Biochemist: An arginine juts from a helix of our target, the twitching motility protein PilT from the PVC group, offering a nanobody both a charge and a long stem to lean on.

The target sequence is: MTAKRFFDTNVVIYAYDDSEPTKQAVARSLLLNAAATATGVISTQVLGEFFHATVVRRSLLTVANARTALRALSRLHVATIPPSLVERAVDLHERFQLRYWDALIIATAKHEGCDEVLSEDLNHGQNYDGVRVTNPFVIVSDASHTP

The starting nanobody is: QVQLQESGGGLVQAGGSLRLSCAASGGTFSFYSMAWFRQAPGKAREFAAGITDDGDGTDYEDSVKGRFTISRDNAKNTMYLQMNSLKPEDTAVYYCAADLFAVLGSFQKPSLWAYWGKGTQVTVSS

Co-folded model of the target and the binder:
Amino acid sequence: MTAKRFFDTNVVIYAYDDSEPTKQAVARSLLLNAAATATGVISTQVLGEFFHATVVRRSLLTVANARTALRALSRLHVATIPPSLVERAVDLHERFQLRYWDALIIATAKHEGCDEVLSEDLNHGQNYDGVRVTNPFVIVSDASHTP
Amino acid sequence: QVQLQESGGGLVQAGGSLRLSCAASGGTFSFYSMAWFRQAPGKAREFAAGITDDGDGTDYEDSVKGRFTISRDNAKNTMYLQMNSLKPEDTAVYYCAADLFAVLGSFQKPSLWAYWGKGTQVTVSS
Repeated sequence: MTAKRFFDTNVVIYAYDDSEPTKQAVARSLLLNAAATATGVISTQVLGEFFHATVVRRSLLTVANARTALRALSRLHVATIPPSLVERAVDLHERFQLRYWDALIIATAKHEGCDEVLSEDLNHGQNYDGVRVTNPFVIVSDASHTP
Repeated sequence: QVQLQESGGGLVQAGGSLRLSCAASGGTFSFYSMAWFRQAPGKAREFAAGITDDGDGTDYEDSVKGRFTISRDNAKNTMYLQMNSLKPEDTAVYYCAADLFAVLGSFQKPSLWAYWGKGTQVTVSS
């Protein structure tokens, strides 16, 4: 069985960020593998944050290109967020001193049976209630020295 | 996952036309943006044309704009490149490519395309 991996918003944004070509290539490769093996998970939180970050805040994408990207990302497994996940996020916020929106990422990943959250912003190597955080861009830097 | 097979290449005189086809299997074709790249002998693989998953967006390299038309038929799992007014400098191996995450603004980067066909030779004689 192939373990499921949750993609935090910042990793998904890199897949569309031409100003960061190395991180872009890593993010694209991870998304490709996740789609090909049916192991990639995101949520409606990730989709909304992606649109806001790429179109509203950073102007990386036009609205038309963002719609194409959202359509593509929506072909991954997309979790919706019911009130019970909000309650779990509040619990994680209190127990682990996570910011609420980060706690919601972790709660959603756990709910969907993900072993791992891929994120640049959360602490690499941390474990939150059985969900491991991995910064995939640290691993790429190390791989350039260990071929 | 997705397998791509080009066809329709051949020898043609300058000013002539060819139509390339790219047949896809092993995935849901309508999910993929598609592109044609070409590689002349001794040169890097270069973008020629691209089309979004729904067919609503297209992009072309400047030297082919107006002469080449990309299209797709999602019911037949096939992408096409109509090449008119061919020139000797269009001589190349033509590759089809597919990717789930490609958007119009980044079609030109070969490194961002996940799946590739094996190519079909187009030779334009003067």

How do they meet?

Structural biologist: That is target Arg28, numbering sequentially along each chain rather than by an antibody scheme. The binder's CDR3 covers it and a neighbouring hydrophobic patch, while CDR1 and CDR2 face target Arg71 and Arg75. All structures and binding effects here are computed, so they are plausible guesses rather than measurements.

Biochemist: Call the best design so far the parent. What do the binder mutations Asp54→Thr and Leu100→Ile do?

Structural biologist: Predicted affinity is about the same, so the parent stays. In CDR2, Thr54 rests against target Arg71 where aspartate forms a salt bridge. In CDR3, Ile100 sits against target Ala72, which leucine only grazes. Either that bridge matters little or the changes offset each other.

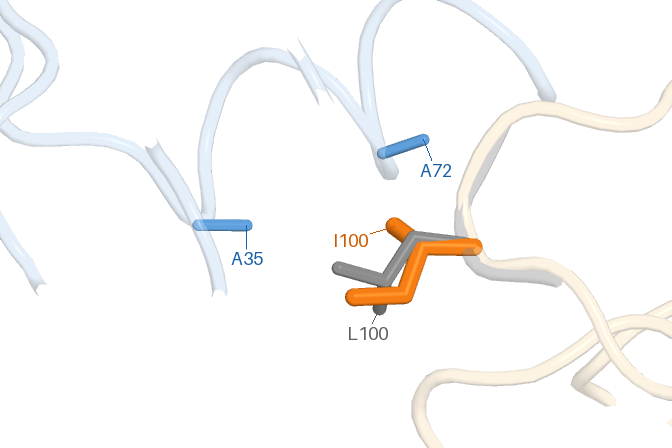
Leu100→Ile near target Ala35 and Ala72, with the old side chain gray, the new one orange and target residues blue. Throughout, dashed lines are the polar contacts of just the one model drawn; only those that persist from model to model count as bonds in the text.

Biochemist: What about Ala102→Val with Leu112→Phe, both in CDR3?

Structural biologist: Predicted affinity is higher, and this variant becomes the parent. Like leucine, Phe112 lies against target Gln24 and Arg28, with a backbone hydrogen bond to the latter. Position 102 only brushes target Arg28 and Thr68, before and after. Nearby, binder Phe101 shifts its packing from target Arg28 to Leu32 and Ala35. This variant alone cannot tell us which mutation helps.

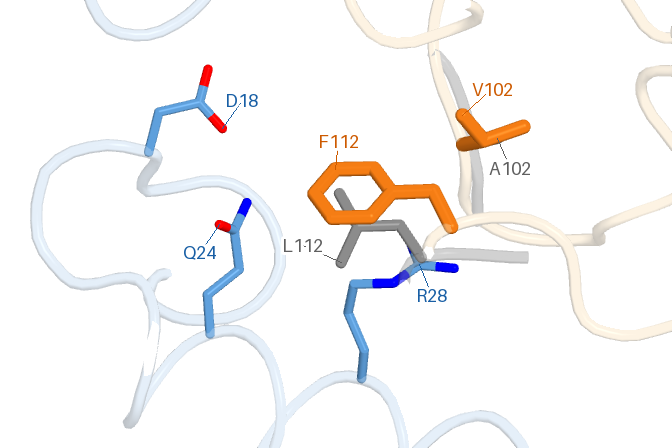
Leu112→Phe and Ala102→Val, with target Asp18, Gln24 and Arg28.

Biochemist: And Phe101→Val with Ala114→Ile?

Structural biologist: Predicted affinity is far lower, and no reliable bound arrangement emerges. In the parent's CDR3, Phe101 nestles among target Leu31, Leu32, Ala35, Ala72 and Leu73, while Ala114 touches target Leu32. Valine is probably too small for that pocket, though isoleucine could also crowd its edge.

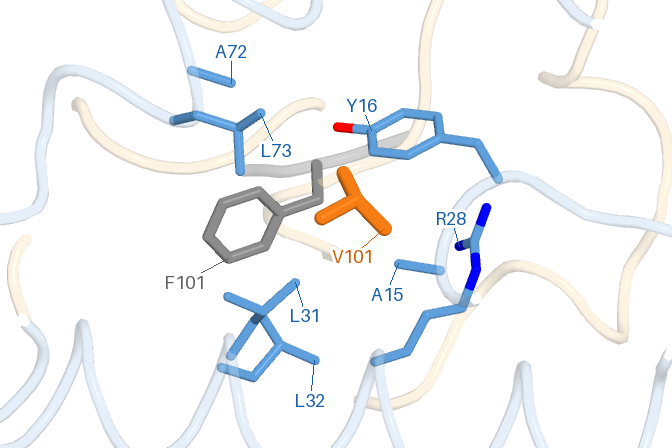
Phe101→Val, with target residues including Leu31, Leu32, Ala72 and Leu73.

Biochemist: How does Phe31→Tyr fare in CDR1?

Structural biologist: It leaves predicted affinity essentially unchanged and is not kept. Either ring lies against target Arg75, and the variant adds a backbone hydrogen bond there without evident benefit.

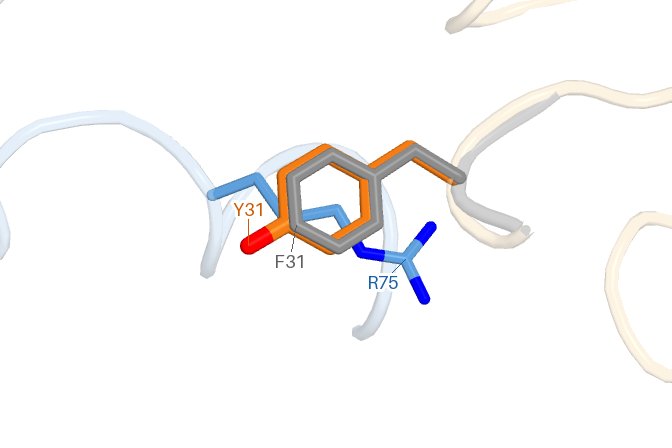
Phe31→Tyr beside target Arg75.

Biochemist: Suppose Phe31→Tyr comes with Val102→Ala.

Structural biologist: Then predicted affinity is lower. Tyr31 meets target Arg75 just as it does alone, so the loss points to position 102. Both valine and alanine hardly reach the target, and the contacts do not explain the preference.

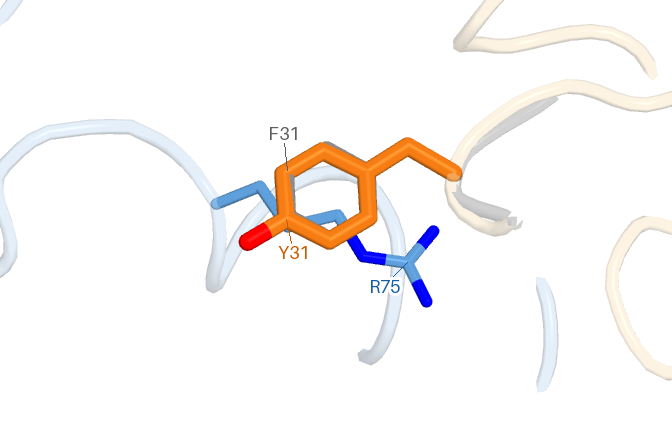
Phe31→Tyr in this double variant, beside target Arg75.

Biochemist: And Phe31→Tyr with Phe112→Leu?

Structural biologist: Predicted affinity is comparable, and the parent stands. Tyr31 behaves as before, Leu112 keeps the contacts with target Gln24 and Arg28, and binder Ser106 gains a hydrogen bond to target Asp18. Since leucine serves about as well here, the earlier gain probably owes more to Val102.

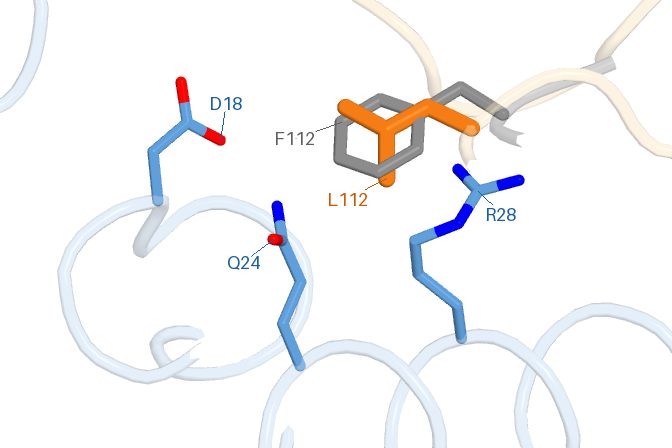
Phe112→Leu, with target Asp18, Gln24 and Arg28.

Biochemist: What does Phe112→Gln do by itself?

Structural biologist: It gives lower predicted affinity. Glutamine keeps the backbone hydrogen bond to target Arg28 and adds one through its side chain, but loses the packing against target Gln24 and Arg28. Those polar residues have carbon-rich stems, which apparently prefer a hydrophobic cover such as phenylalanine or leucine.

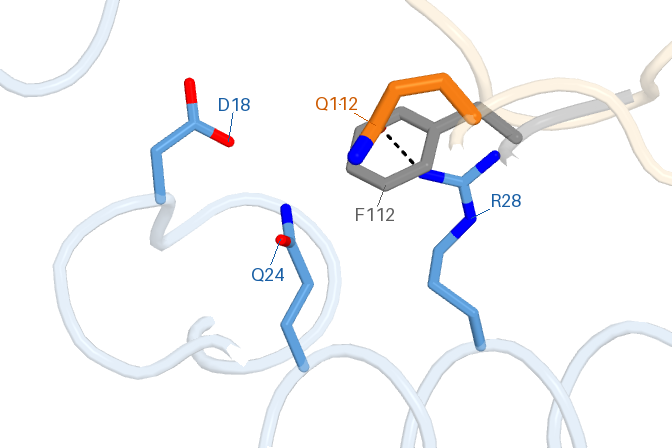
Phe112→Gln, with target Asp18, Gln24 and Arg28.

Biochemist: How about Phe101→Lys and Leu104→Asp in CDR3?

Structural biologist: This variant has far lower predicted affinity and cannot be placed on the target with confidence. Lysine would bring a charge into the hydrophobic pocket, which is usually costly. Aspartate might also disturb the loop where Leu104 makes a backbone hydrogen bond to target Asn65, so the blame cannot be assigned.

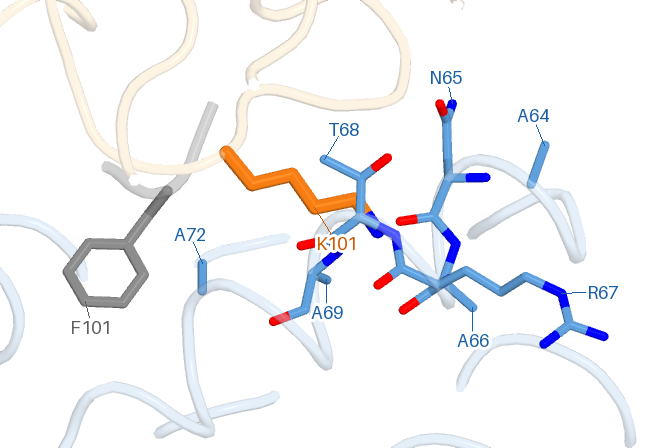
Phe101→Lys, overlaid on the parent's pose, with target residues including Asn65, Thr68, Ala69 and Ala72.

Biochemist: What happens with Asp54→Gln and Leu100→Tyr?

Structural biologist: Predicted affinity comes out lower. Tyr100 reaches target Leu32, whereas leucine only skims the surface. Gln54 still touches target Arg71 but loses the salt bridge, and binder Asp56 forms one instead. The earlier Thr54 variant loses that bridge without a net penalty, so the bulky tyrosine may contribute, but neither mutation is isolated.

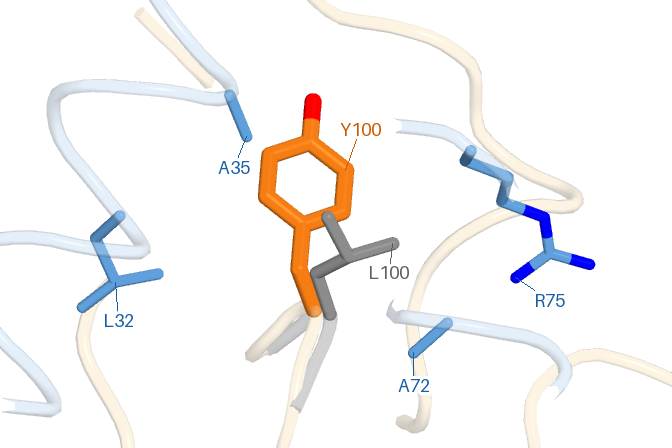
Leu100→Tyr, with target Leu32, Ala35, Ala72 and Arg75.

Biochemist: And Phe31→Thr together with Phe101→Tyr?

Structural biologist: Predicted affinity is far lower. Tyr101 hydrogen-bonds to the backbone of target Leu31 and touches Tyr16, but gives up target Leu32, Ala35 and Leu73, suggesting that the hydroxyl displaces the ring. Thr31 still meets target Arg75, though its smaller size may matter too. Salt bridges from binder Asp53 to target Arg75 and from binder Lys109 to target Asp18 also disappear.

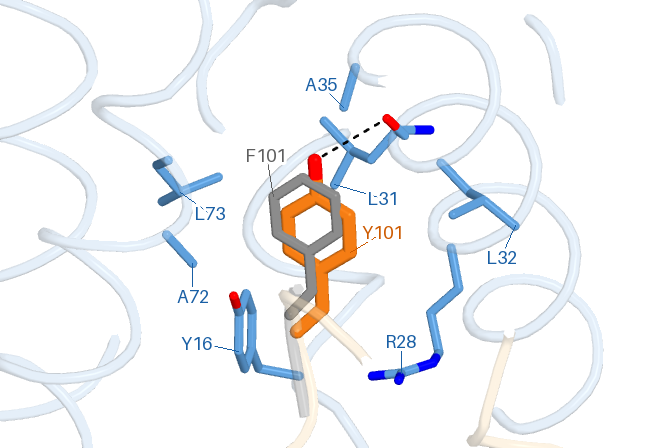
Phe101→Tyr, with target residues including Tyr16, Leu31, Leu32 and Leu73.

Biochemist: What about Leu104→Pro alone?

Structural biologist: Predicted affinity is higher, and Pro104 joins the parent. It packs against target Asn65 in place of leucine's backbone hydrogen bond. Proline restricts the backbone, so it may hold CDR3 in a shape that suits this helix.

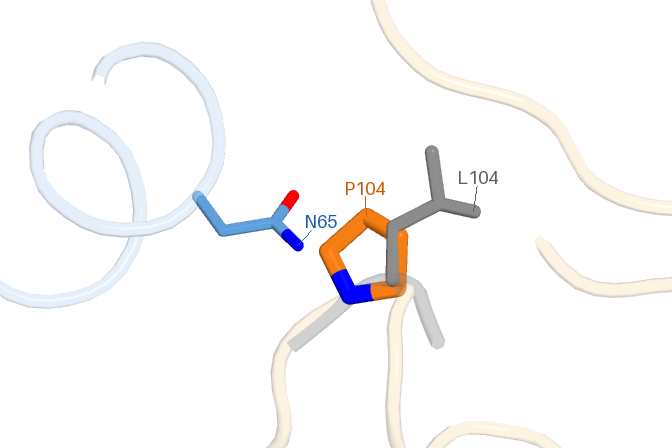
Leu104→Pro beside target Asn65.

Biochemist: And Asp53→Thr, in CDR2?

Structural biologist: That single mutation makes predicted affinity far lower. Asp53 forms salt bridges with target Arg71 and Arg75, whereas threonine scarcely reaches Arg71. Binder Phe101 also loses its backbone hydrogen bond to target Tyr16. The paired arginines seem to need a negative charge between them.

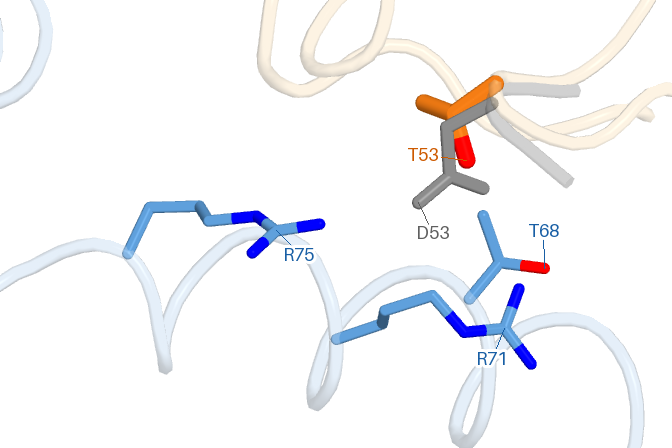
Asp53→Thr, with target Thr68, Arg71 and Arg75.

Biochemist: What comes of Asp53→Ser with Asp99→Val?

Structural biologist: Far lower predicted affinity, with no trustworthy placement of the binder. The mutations remove both the charge facing target Arg71 and Arg75 and the CDR3 charge that pairs with target Arg28. Losing Asp53 could be enough, so the separate worth of Asp99 remains uncertain.

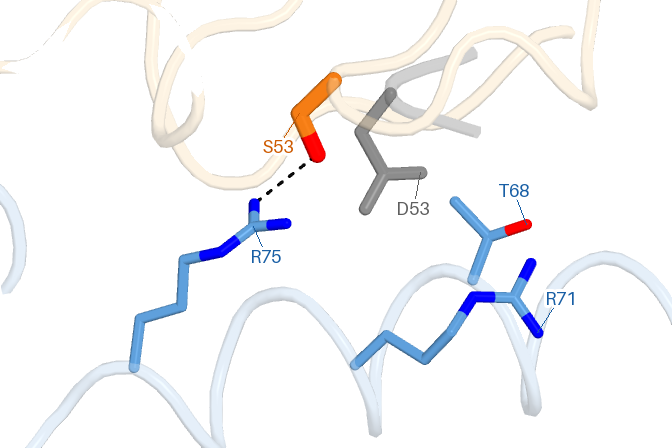
Asp53→Ser, with target Thr68, Arg71 and Arg75.

Biochemist: How do Phe101→Asn and Phe112→His fare?

Structural biologist: Predicted affinity is far lower than the parent's. Asn101 hydrogen-bonds to target Tyr16 and Arg28, but of the pocket's hydrophobic residues it contacts only Leu31. His112 stays against target Arg28 and trades packing on target Gln24 for a hydrogen bond. The new polar contacts apparently cannot repay the lost hydrophobic burial.

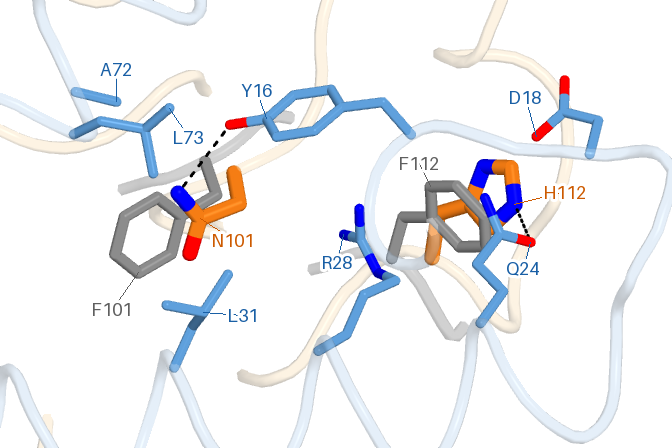
Phe101→Asn and Phe112→His, with target residues including Tyr16, Gln24, Arg28 and Leu31.

Biochemist: What about Leu100→Pro with Gly105→Arg?

Structural biologist: Predicted affinity is higher, and both CDR3 mutations are kept. Where glycine merely grazes target Asn65, Arg105 makes a backbone hydrogen bond to it, a salt bridge with target Asp18, and hydrogen bonds to the backbones of target Tyr16 and Leu60. Pro100 replaces leucine's glancing contacts by settling against target Leu32. The arginine's reach is an attractive explanation, but the proline may share the credit.

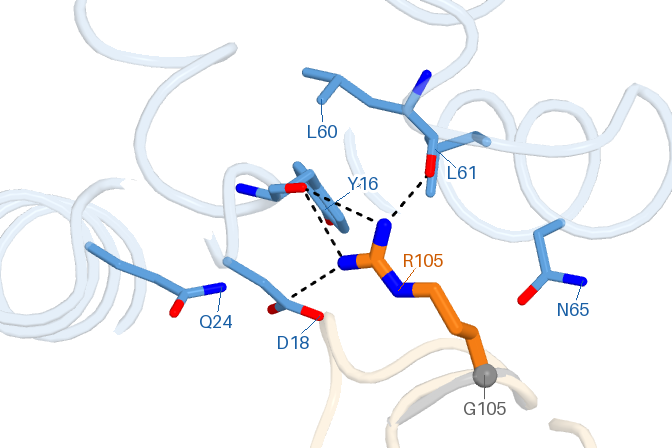
Gly105→Arg, with target residues including Tyr16, Asp18, Leu60 and Asn65.

Biochemist: Where does that leave the design?

Structural biologist: That variant is the best overall, with far higher predicted affinity than the start and a confidently modelled interface. It carries Leu100→Pro, Ala102→Val, Leu104→Pro, Gly105→Arg and Leu112→Phe.

Its sequence is: QVQLQESGGGLVQAGGSLRLSCAASGGTFSFYSMAWFRQAPGKAREFAAGITDDGDGTDYEDSVKGRFTISRDNAKNTMYLQMNSLKPEDTAVYYCAADPFVVPRSFQKPSFWAYWGKGTQVTVSS

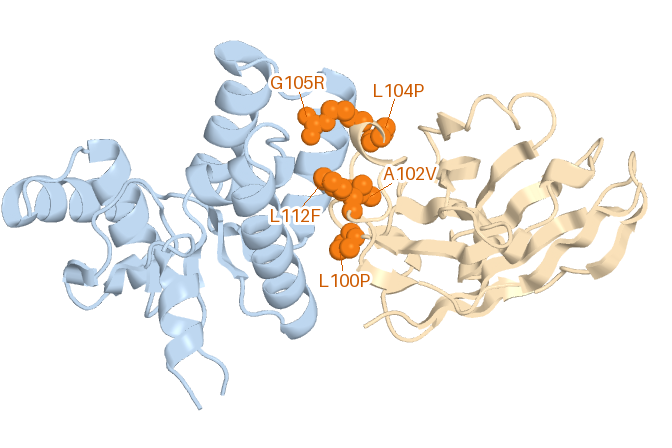
The whole final complex, with the target pale blue, the binder pale orange and side chains that differ from the start as orange spheres.

Biochemist: So what does this target want from a binder?

Structural biologist: The predictions favor two anchors: phenylalanine at binder position 101, filling the pocket lined by target Leu31, Leu32, Ala35, Ala72 and Leu73, and aspartate at binder position 53, between target Arg71 and Arg75. Over target Arg28, they favor phenylalanine or leucine at binder position 112, with Asp99 supplying a salt bridge.

Elsewhere in CDR3 they favor Val102, Pro104 and, as a pair, Pro100 and Arg105, the latter reaching target Asp18. Binder position 31 accepts either phenylalanine or tyrosine.

They argue against neutralizing binder Asp53 or making position 112 polar, and against a smaller, polar or charged residue at 101, although each such replacement comes with a second mutation. At 101 and 112, extra hydrogen bonds look like a poor exchange for hydrophobic packing.